# Nanobody substitutions against an EthD domain protein

The target is an EthD domain-containing protein from Alphaproteobacteria.

Target sequence: MFKAVCLLKRRPGMSFEEFVEYYETNHRKLGEKWLNGPTRYVRRYLHPVNNPVSGETPELDYDVLTEMWFETREAFDVAMAALSRPEAAQEILEDEVKLFDRSKISLCWIEERESDLR

Starting nanobody, numbered sequentially like the target: QVQLVESGGGLVQAGGSLRLSCAASGSGVEYATRGWYRQAPGKQRELVAAINEFGRTNYADSVKGRFTISRDNAKNTVYLQMNSLKPGDTAVYYCNLKLGISLGDANYWGQGTQVTVSS

Folding the sequences together gives this model.
Amino acid sequence: MFKAVCLLKRRPGMSFEEFVEYYETNHRKLGEKWLNGPTRYVRRYLHPVNNPVSGETPELDYDVLTEMWFETREAFDVAMAALSRPEAAQEILEDEVKLFDRSKISLCWIEERESDLR
Amino acid sequence: QVQLVESGGGLVQAGGSLRLSCAASGSGVEYATRGWYRQAPGKQRELVAAINEFGRTNYADSVKGRFTISRDNAKNTVYLQMNSLKPGDTAVYYCNLKLGISLGDANYWGQGTQVTVSS
Repeated sequence: MFKAVCLLKRRPGMSFEEFVEYYETNHRKLGEKWLNGPTRYVRRYLHPVNNPVSGETPELDYDVLTEMWFETREAFDVAMAALSRPEAAQEILEDEVKLFDRSKISLCWIEERESDLR
Repeated sequence: QVQLVESGGGLVQAGGSLRLSCAASGSGVEYATRGWYRQAPGKQRELVAAINEFGRTNYADSVKGRFTISRDNAKNTVYLQMNSLKPGDTAVYYCNLKLGISLGDANYWGQGTQVTVSS
């Protein structure tokens, strides 16, 4: 299983509630249209809590972790190549400028270490 | 449809200067990373300079201090000011436009313009 995550912040001037609604009603559907072959496509919205060290509730650098799972790295590479085609990239770009702070977009893959709690 | 039009190449003496231009048209070009690549005969195409949508620049080590990339967003045009030119700068220069999205990028290329630096 190859697991990728996008770390994303809402554009300036957008409330968290507006961000979630637009992502789930609009941008999610573009992801489903153009993203080829994920076994999971999950938006994990982040809600900050009081930091017990500082006593503050911080503004997080990201509002959502968008996870995409693929059976193999090769399946992920094929999916990324499909998104890089002009028609997909232009449609996605038009929507991303309405939704994300583009200066804060990050993509990484996940390396897991799982404890055995049996 | 993204289109790129390059101009400004030519023949110049070593130590001279040239200014390359690349005008872009099409959907989304204002959000693109813009760049210049060059390819000498028998060599691979290499990055020379890039400028992203936020104005941050990146240069190849071989051109730092001599070349300057800039953008005019009103004209969707990027410029490469090439000073203190050396014979080793002789190449075909290609402008590049990269539409970056969260999960990838789409690349567009100009036709190329020849720069020849004589000793």

Every structure and binding verdict here comes from computation, not experiment.

## Glycine in place of Ser102, isoleucine in place of Leu103, asparagine in place of Asp105

Q: In the binder's CDR3, Ser102 hydrogen-bonds to target Glu96 and touches Ile105, Leu103 contacts Cys6, Met68, Met80, Leu83 and Leu107, and Asp105's backbone bonds to Ser84. What if they become glycine, isoleucine and asparagine?

A: A large predicted loss, so the starting design remains the template. Gly102 keeps only the backbone bond to Glu96, and Ile103 misses Cys6. Either could matter, but the effects are inseparable here.

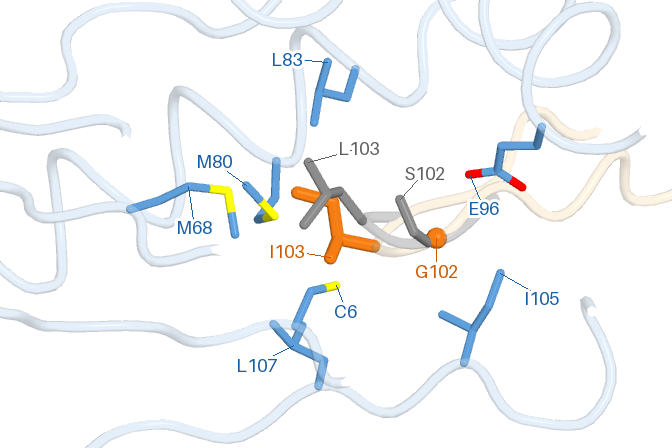
Binder Ile103 and Gly102 with target Met68, Met80 and Glu96; old side chains are gray, new ones orange and target residues blue. Throughout, dashed lines are the polar contacts of just the one model drawn; some don't hold up in repeat predictions, and the text doesn't count them.

## Leucine in place of Tyr31

Q: Binder Tyr31, in CDR1, rests on the target's helical Leu93 and Val97. How does leucine compare?

A: It is predicted to be deleterious. Leucine keeps both partners, so contacts alone do not explain this; a broad ring may cover them better.

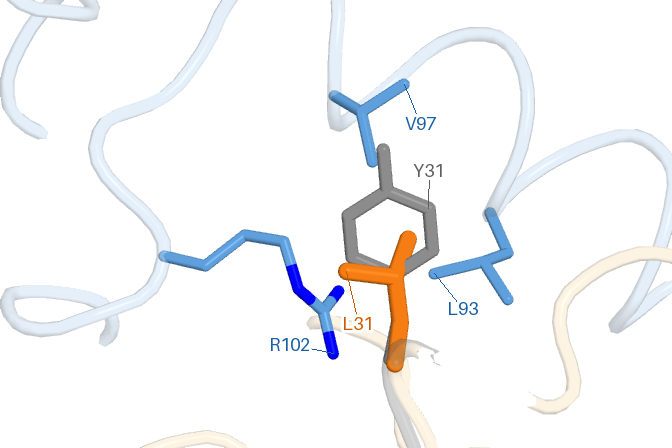
Leucine in place of Tyr31, with target Leu93, Val97 and Arg102.

## Glycine in place of Ser27, leucine in place of Gly28, serine in place of Phe54

Q: In CDR1, Ser27 hydrogen-bonds to target Gln90 and Glu94, while Gly28 grazes Leu93. CDR2's Phe54 lies against target Arg102 and Ser103. What do glycine, leucine and serine do in their respective places?

A: The modelled interface deteriorates. Leu28 settles against Leu93 and Glu94, but positions 27 and 54 disengage, which plausibly outweighs it.

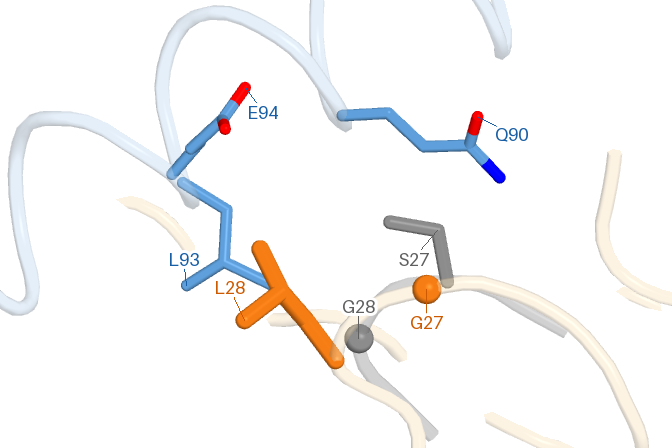
Binder Leu28 and Gly27 with target Gln90, Leu93 and Glu94.

## Methionine in place of Leu103

Q: Binder Leu103 sits in a hydrophobic pocket between the target's strands and a helix. Does methionine suit it?

A: This is a predicted gain, and becomes the template. Met103 gives up Cys6 but adds Leu35, Phe70 and Phe76, probably because its longer, flexible chain reaches more of the lining.

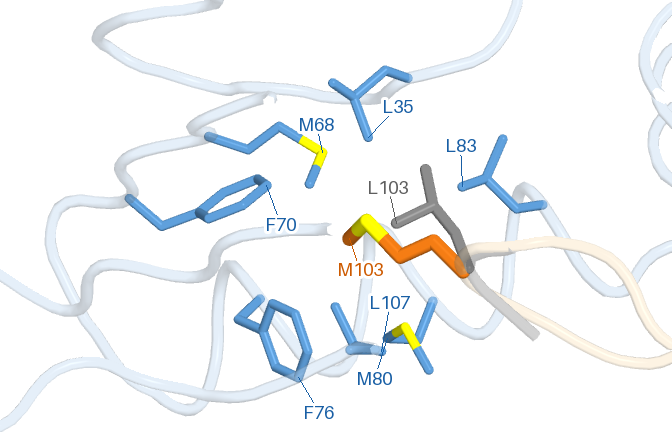
Methionine in place of Leu103, with target Leu35, Met68, Phe70 and Phe76.

## Leucine in place of Gly28

Q: Binder Gly28 only brushes target Leu93. What does leucine do here on its own?

A: The modelled interface improves, and Leu28 joins the template. It lies along target Gln90, Leu93 and Glu94, apparently covering helix surface that glycine leaves bare. Binder Tyr108 also gains a hydrogen bond to Gln90, while Ser27 loses its own.

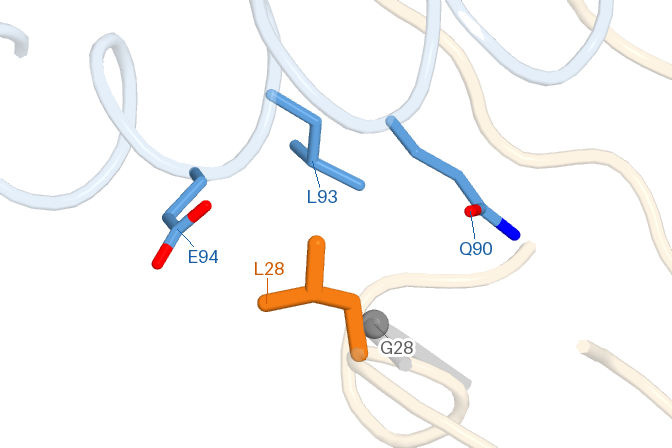
Leucine in place of Gly28, with target Gln90, Leu93 and Glu94.

## Leucine in place of Phe54

Q: Binder Phe54 meets the target loop at Arg102 and Ser103. Can leucine stand in?

A: The candidate is a much poorer predicted binder. Leu54 has no lasting contact, and binder Met103 loses Leu35 and Phe76. A flat ring probably suits arginine's planar end better than a branched chain does.

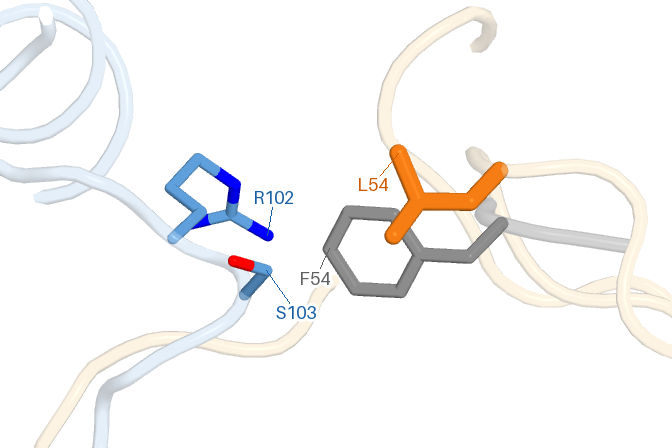
Leucine in place of Phe54, with target Arg102 and Ser103.

## Leucine in place of Met103

Q: Binder Met103 reaches target Leu35, Phe70 and Phe76. With Leu28 present, what does returning to leucine do?

A: Reverting is predicted to be harmful. Leucine regains Cys6 but loses those residues, supporting the idea that reach matters in this pocket.

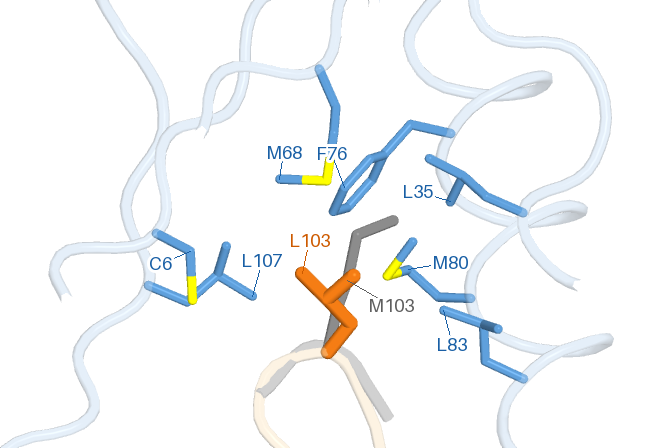
Leucine in place of Met103, with target Cys6, Leu35 and Phe76.

## Isoleucine in place of Leu28, glutamate in place of Ile101, isoleucine in place of Ser102

Q: Binder Leu28 covers target Gln90, Leu93 and Glu94. CDR3's Ile101 nestles among Leu83, Ala89, Ile92, Leu93 and Glu96, and Ser102 bonds to Glu96. What follows from isoleucine at 28 and 102, with glutamate at 101?

A: The modelled interface deteriorates sharply. Ile28 keeps its partners, but Glu101 brings negative charge near Glu96, and Ile102 trades its hydrogen bonds for contact with target Leu107. Repulsion and lost bonds are likely contributors, though neither is isolated.

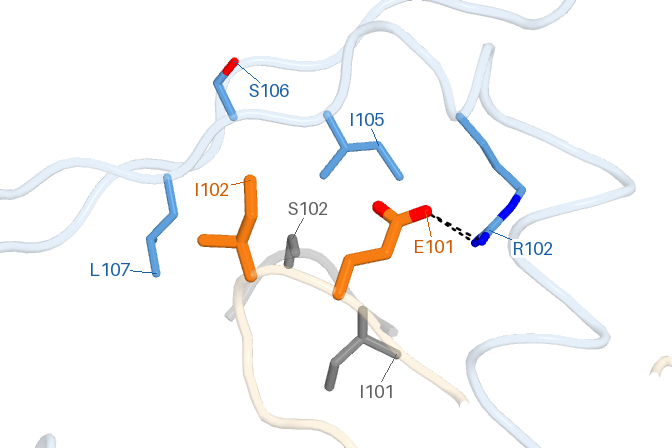
Binder Glu101 and Ile102 with target Arg102, Ile105 and Leu107, the earlier binder superposed on the new pose.

## Arginine in place of Ser102

Q: Binder Ser102 bonds to target Glu96 through both backbone and side chain. How does positively charged arginine fare?

A: A predicted loss. Arg102 forms a salt bridge with Glu96, bonds to target His27 and touches Cys6 and Leu8, while binder Met103 loses Leu107. Burying so large a charged group may cost more than the new contacts return.

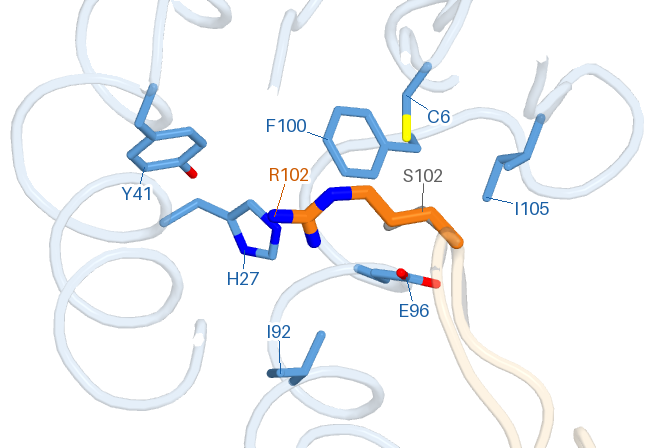
Arginine in place of Ser102, with target Cys6, His27 and Glu96.

## Tyrosine in place of Phe54

Q: Binder Phe54's ring lies against target Arg102 and Ser103. What does tyrosine's extra hydroxyl bring?

A: Tyrosine is predicted to be deleterious. It bonds to Ser103's backbone but leaves Arg102, and binder Met103 loses Leu35 and Phe76. As with leucine, the missing arginine contact may be the cost.

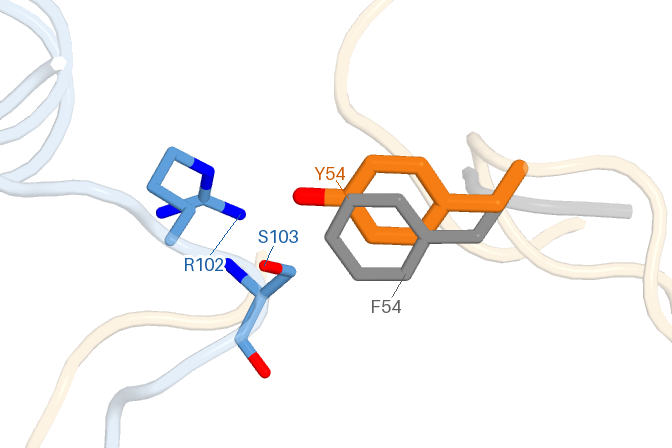
Tyrosine in place of Phe54, with target Arg102 and Ser103.

## Threonine in place of Ile101, alanine in place of Gly104, aspartate in place of Asn107

Q: In CDR3, Ile101 sits against the target's helices, Gly104 skims Met80 and Ser84, and Asn107 has no stable partner. What if they become threonine, alanine and aspartate?

A: The combination is predicted to be neutral, and is not carried forward. Thr101 loses Leu83 and Glu96, Ala104 meets Leu83 and Ser84, and Asp107 stays unengaged. Gains and losses may cancel.

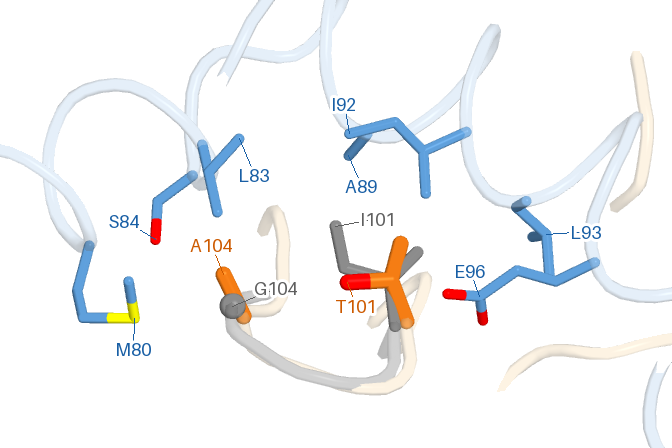
Binder Thr101 and Ala104 with target Leu83, Ser84, Ala89 and Ile92.

## Asparagine in place of Tyr108

Q: CDR3's Tyr108 hydrogen-bonds to target Gln90. Will asparagine, also polar, serve?

A: This candidate is a poorer predicted binder. Asn108 makes no lasting contact, probably being too short to reach the helix.

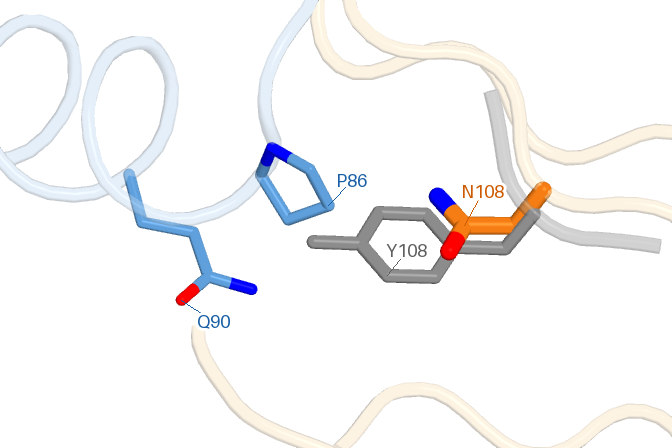
Asparagine in place of Tyr108, with target Pro86 and Gln90.

## Tryptophan in place of Ile101

Q: Binder Ile101 touches target Leu83, Ala89, Ile92, Leu93 and Glu96. What does the larger tryptophan do?

A: The result is a predicted loss. Trp101 keeps those partners, but binder Tyr31 loses Leu93 and Met103 loses Leu35 and Phe76. Its bulk may displace these neighbors.

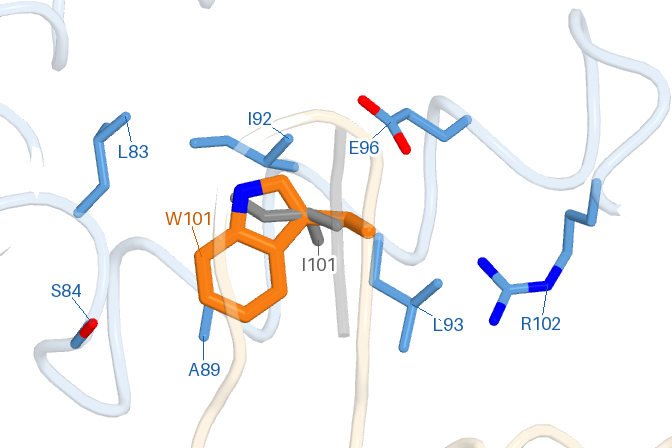
Tryptophan in place of Ile101, with target Leu83, Ala89, Ile92 and Leu93.

## Tryptophan in place of Met103

Q: Binder Met103 spans the target pocket from Leu35 to Leu107. How does tryptophan behave there?

A: It is predicted to be harmless, and the template keeps methionine. Trp103 exchanges Leu35, Phe70 and Leu83 for Ala4, Cys6 and Cys108. The pocket seems to admit different ways of filling it.

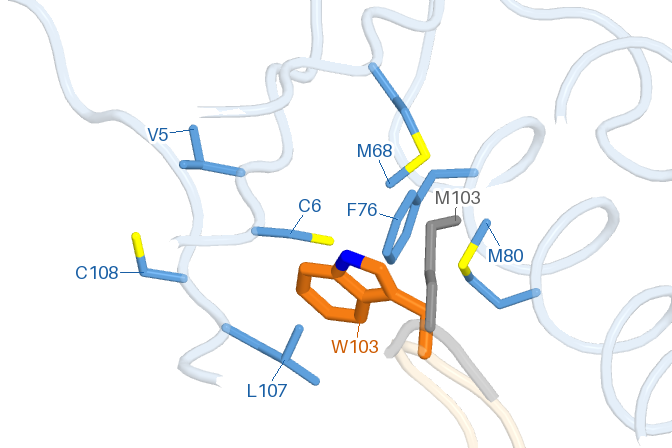
Tryptophan in place of Met103, with target Cys6, Met68, Phe76 and Cys108.

## Tryptophan in place of Tyr31, threonine in place of Ser102, leucine in place of Asp105

Q: Binder Tyr31 covers target Leu93 and Val97, Ser102 bonds to Glu96, and Asp105's backbone bonds to Ser84. What about tryptophan, threonine and leucine, respectively?

A: The modelled interface is about as good, and the template stands. Those interactions survive; Trp31 adds target Arg102, and Thr102 adds Cys6 and Ile105. Preserving the ring, hydroxyl and backbone bond may explain the tolerance.

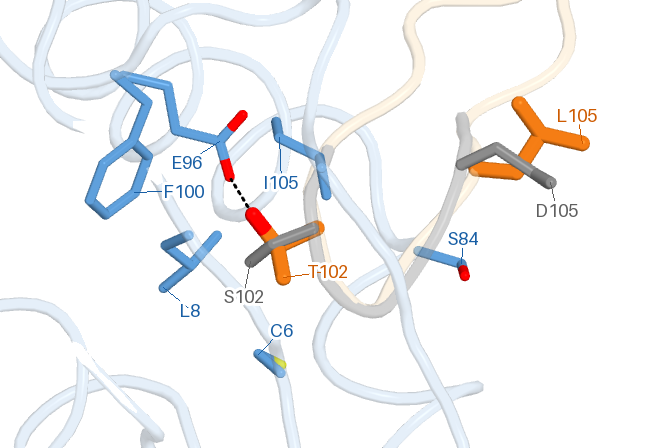
Binder Thr102 and Leu105 with target Cys6, Ser84, Glu96 and Ile105.

## Valine in place of Leu99

Q: CDR3's Leu99 leans on target Gln90 and Leu93. What happens with the shorter valine?

A: Valine is predicted to be harmful. It swaps Gln90 for Ala89, while binder Tyr108 loses its bond to Gln90 and Met103 loses Phe76. The loop may settle differently, but the cause is uncertain.

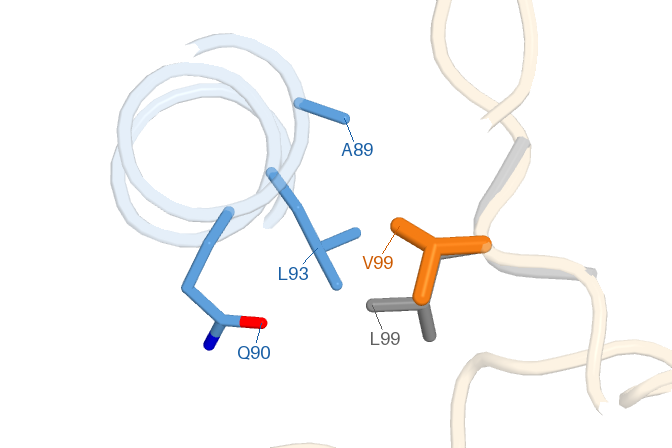
Valine in place of Leu99, with target Ala89, Gln90 and Leu93.

## Tyrosine in place of Leu28

Q: Binder Leu28 lies along target Gln90, Leu93 and Glu94. How does tyrosine fit?

A: The modelled interface deteriorates. Tyr28 keeps Leu93 and Glu94 but loses Gln90; its rigid ring may follow the helix less closely.

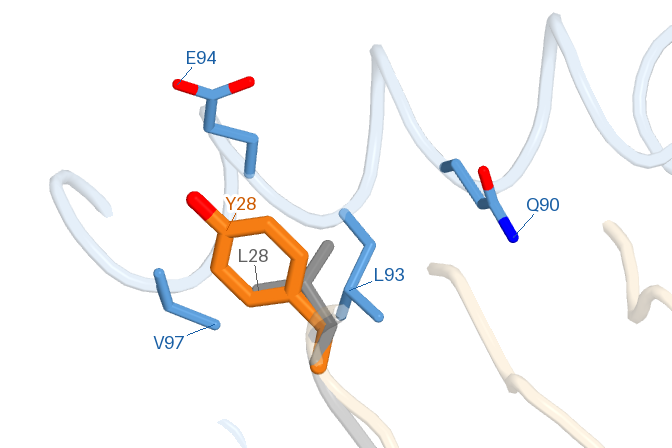
Tyrosine in place of Leu28, with target Gln90, Leu93 and Glu94.

## Leucine in place of Tyr31, leucine in place of Met103, serine in place of Asp105

Q: Binder Tyr31 touches target Leu93 and Val97, Met103 occupies the pocket, and Asp105's backbone holds Ser84. What do leucines at 31 and 103 do alongside serine at 105?

A: Together they give a predicted loss. Leu31 misses Val97, and Leu103 misses Leu35, Phe70 and Phe76, while Ser105 keeps the backbone bond. Each leucine is a predicted loss alone, so they probably account for this.

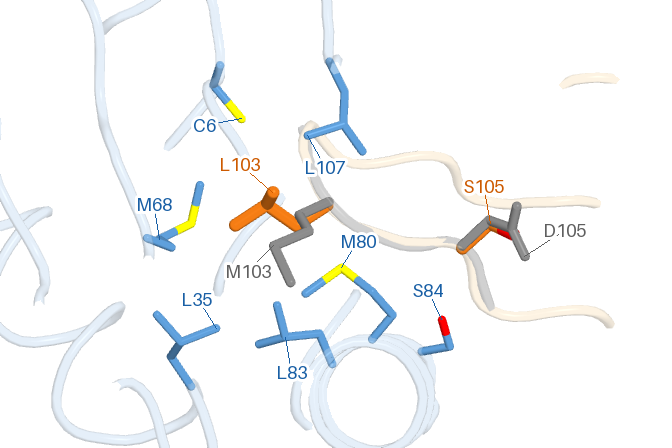
Binder Leu103 and Ser105 with target Cys6, Leu35, Met68 and Ser84.

## Threonine in place of Leu99, serine in place of Asp105, valine in place of Ala106

Q: In CDR3, Leu99 touches target Gln90 and Leu93, Asp105's backbone bonds to Ser84, and Ala106 skims Ser84, Arg85, Pro86 and Ala89. What if they become threonine, serine and valine?

A: The candidate is a better predicted binder and becomes the template. Val106 presses against Ser84, Arg85 and Pro86, and Ser105 keeps the backbone bond. Thr99 only grazes Leu93, and binder Tyr108 loses its bond to Gln90. Valine's added surface could explain the gain, but no substitution is isolated.

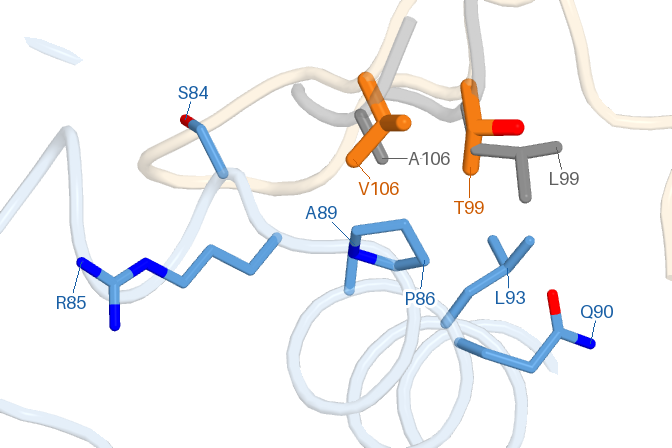
Binder Val106 and Thr99 with target Ser84, Arg85, Pro86 and Leu93.

## What the target asks of a binder

That template is the best design overall, carrying Leu28, Thr99, Met103, Ser105 and Val106. It shows a large predicted gain over the start, with a confidently modelled interface.

Final sequence: QVQLVESGGGLVQAGGSLRLSCAASGSLVEYATRGWYRQAPGKQRELVAAINEFGRTNYADSVKGRFTISRDNAKNTVYLQMNSLKPGDTAVYYCNLKTGISMGSVNYWGQGTQVTVSS

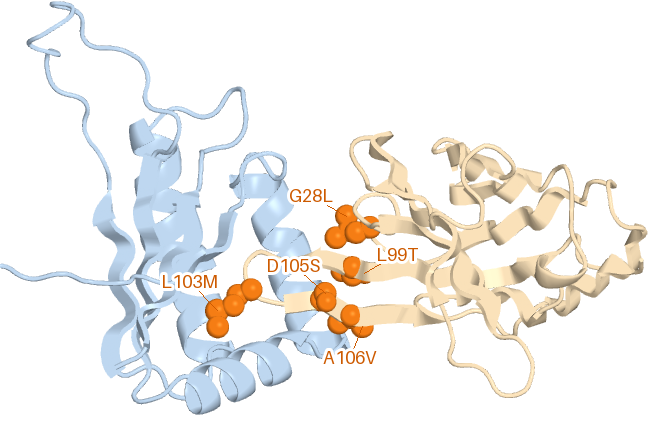
The final complex, with the target pale blue, the binder pale orange and side chains that differ from the start as orange spheres.

In CDR3, the predictions favor a long hydrophobic side chain at binder position 103 for the pocket around target Met68, Phe76 and Met80: methionine, or comparably tryptophan. They favor a compact residue such as isoleucine at 101 and a small hydroxyl at 102 for target Glu96. Position 105 bonds through its backbone and appears permissive. Valine at 106 suits the surface around target Pro86, though its support comes only in combination with Thr99 and Ser105.

In the other loops, the predictions favor leucine at 28 and an aromatic ring at 31 along the target helix bearing Leu93, and phenylalanine at 54 against target Arg102.

They disfavor leucine at binder positions 31, 54 and 103, tyrosine at 28 or 54, valine at 99, tryptophan at 101, arginine at 102, asparagine at 108 and, probably, negative charge beside target Glu96. New contacts alone do not ensure a predicted gain, especially when neighboring residues lose theirs.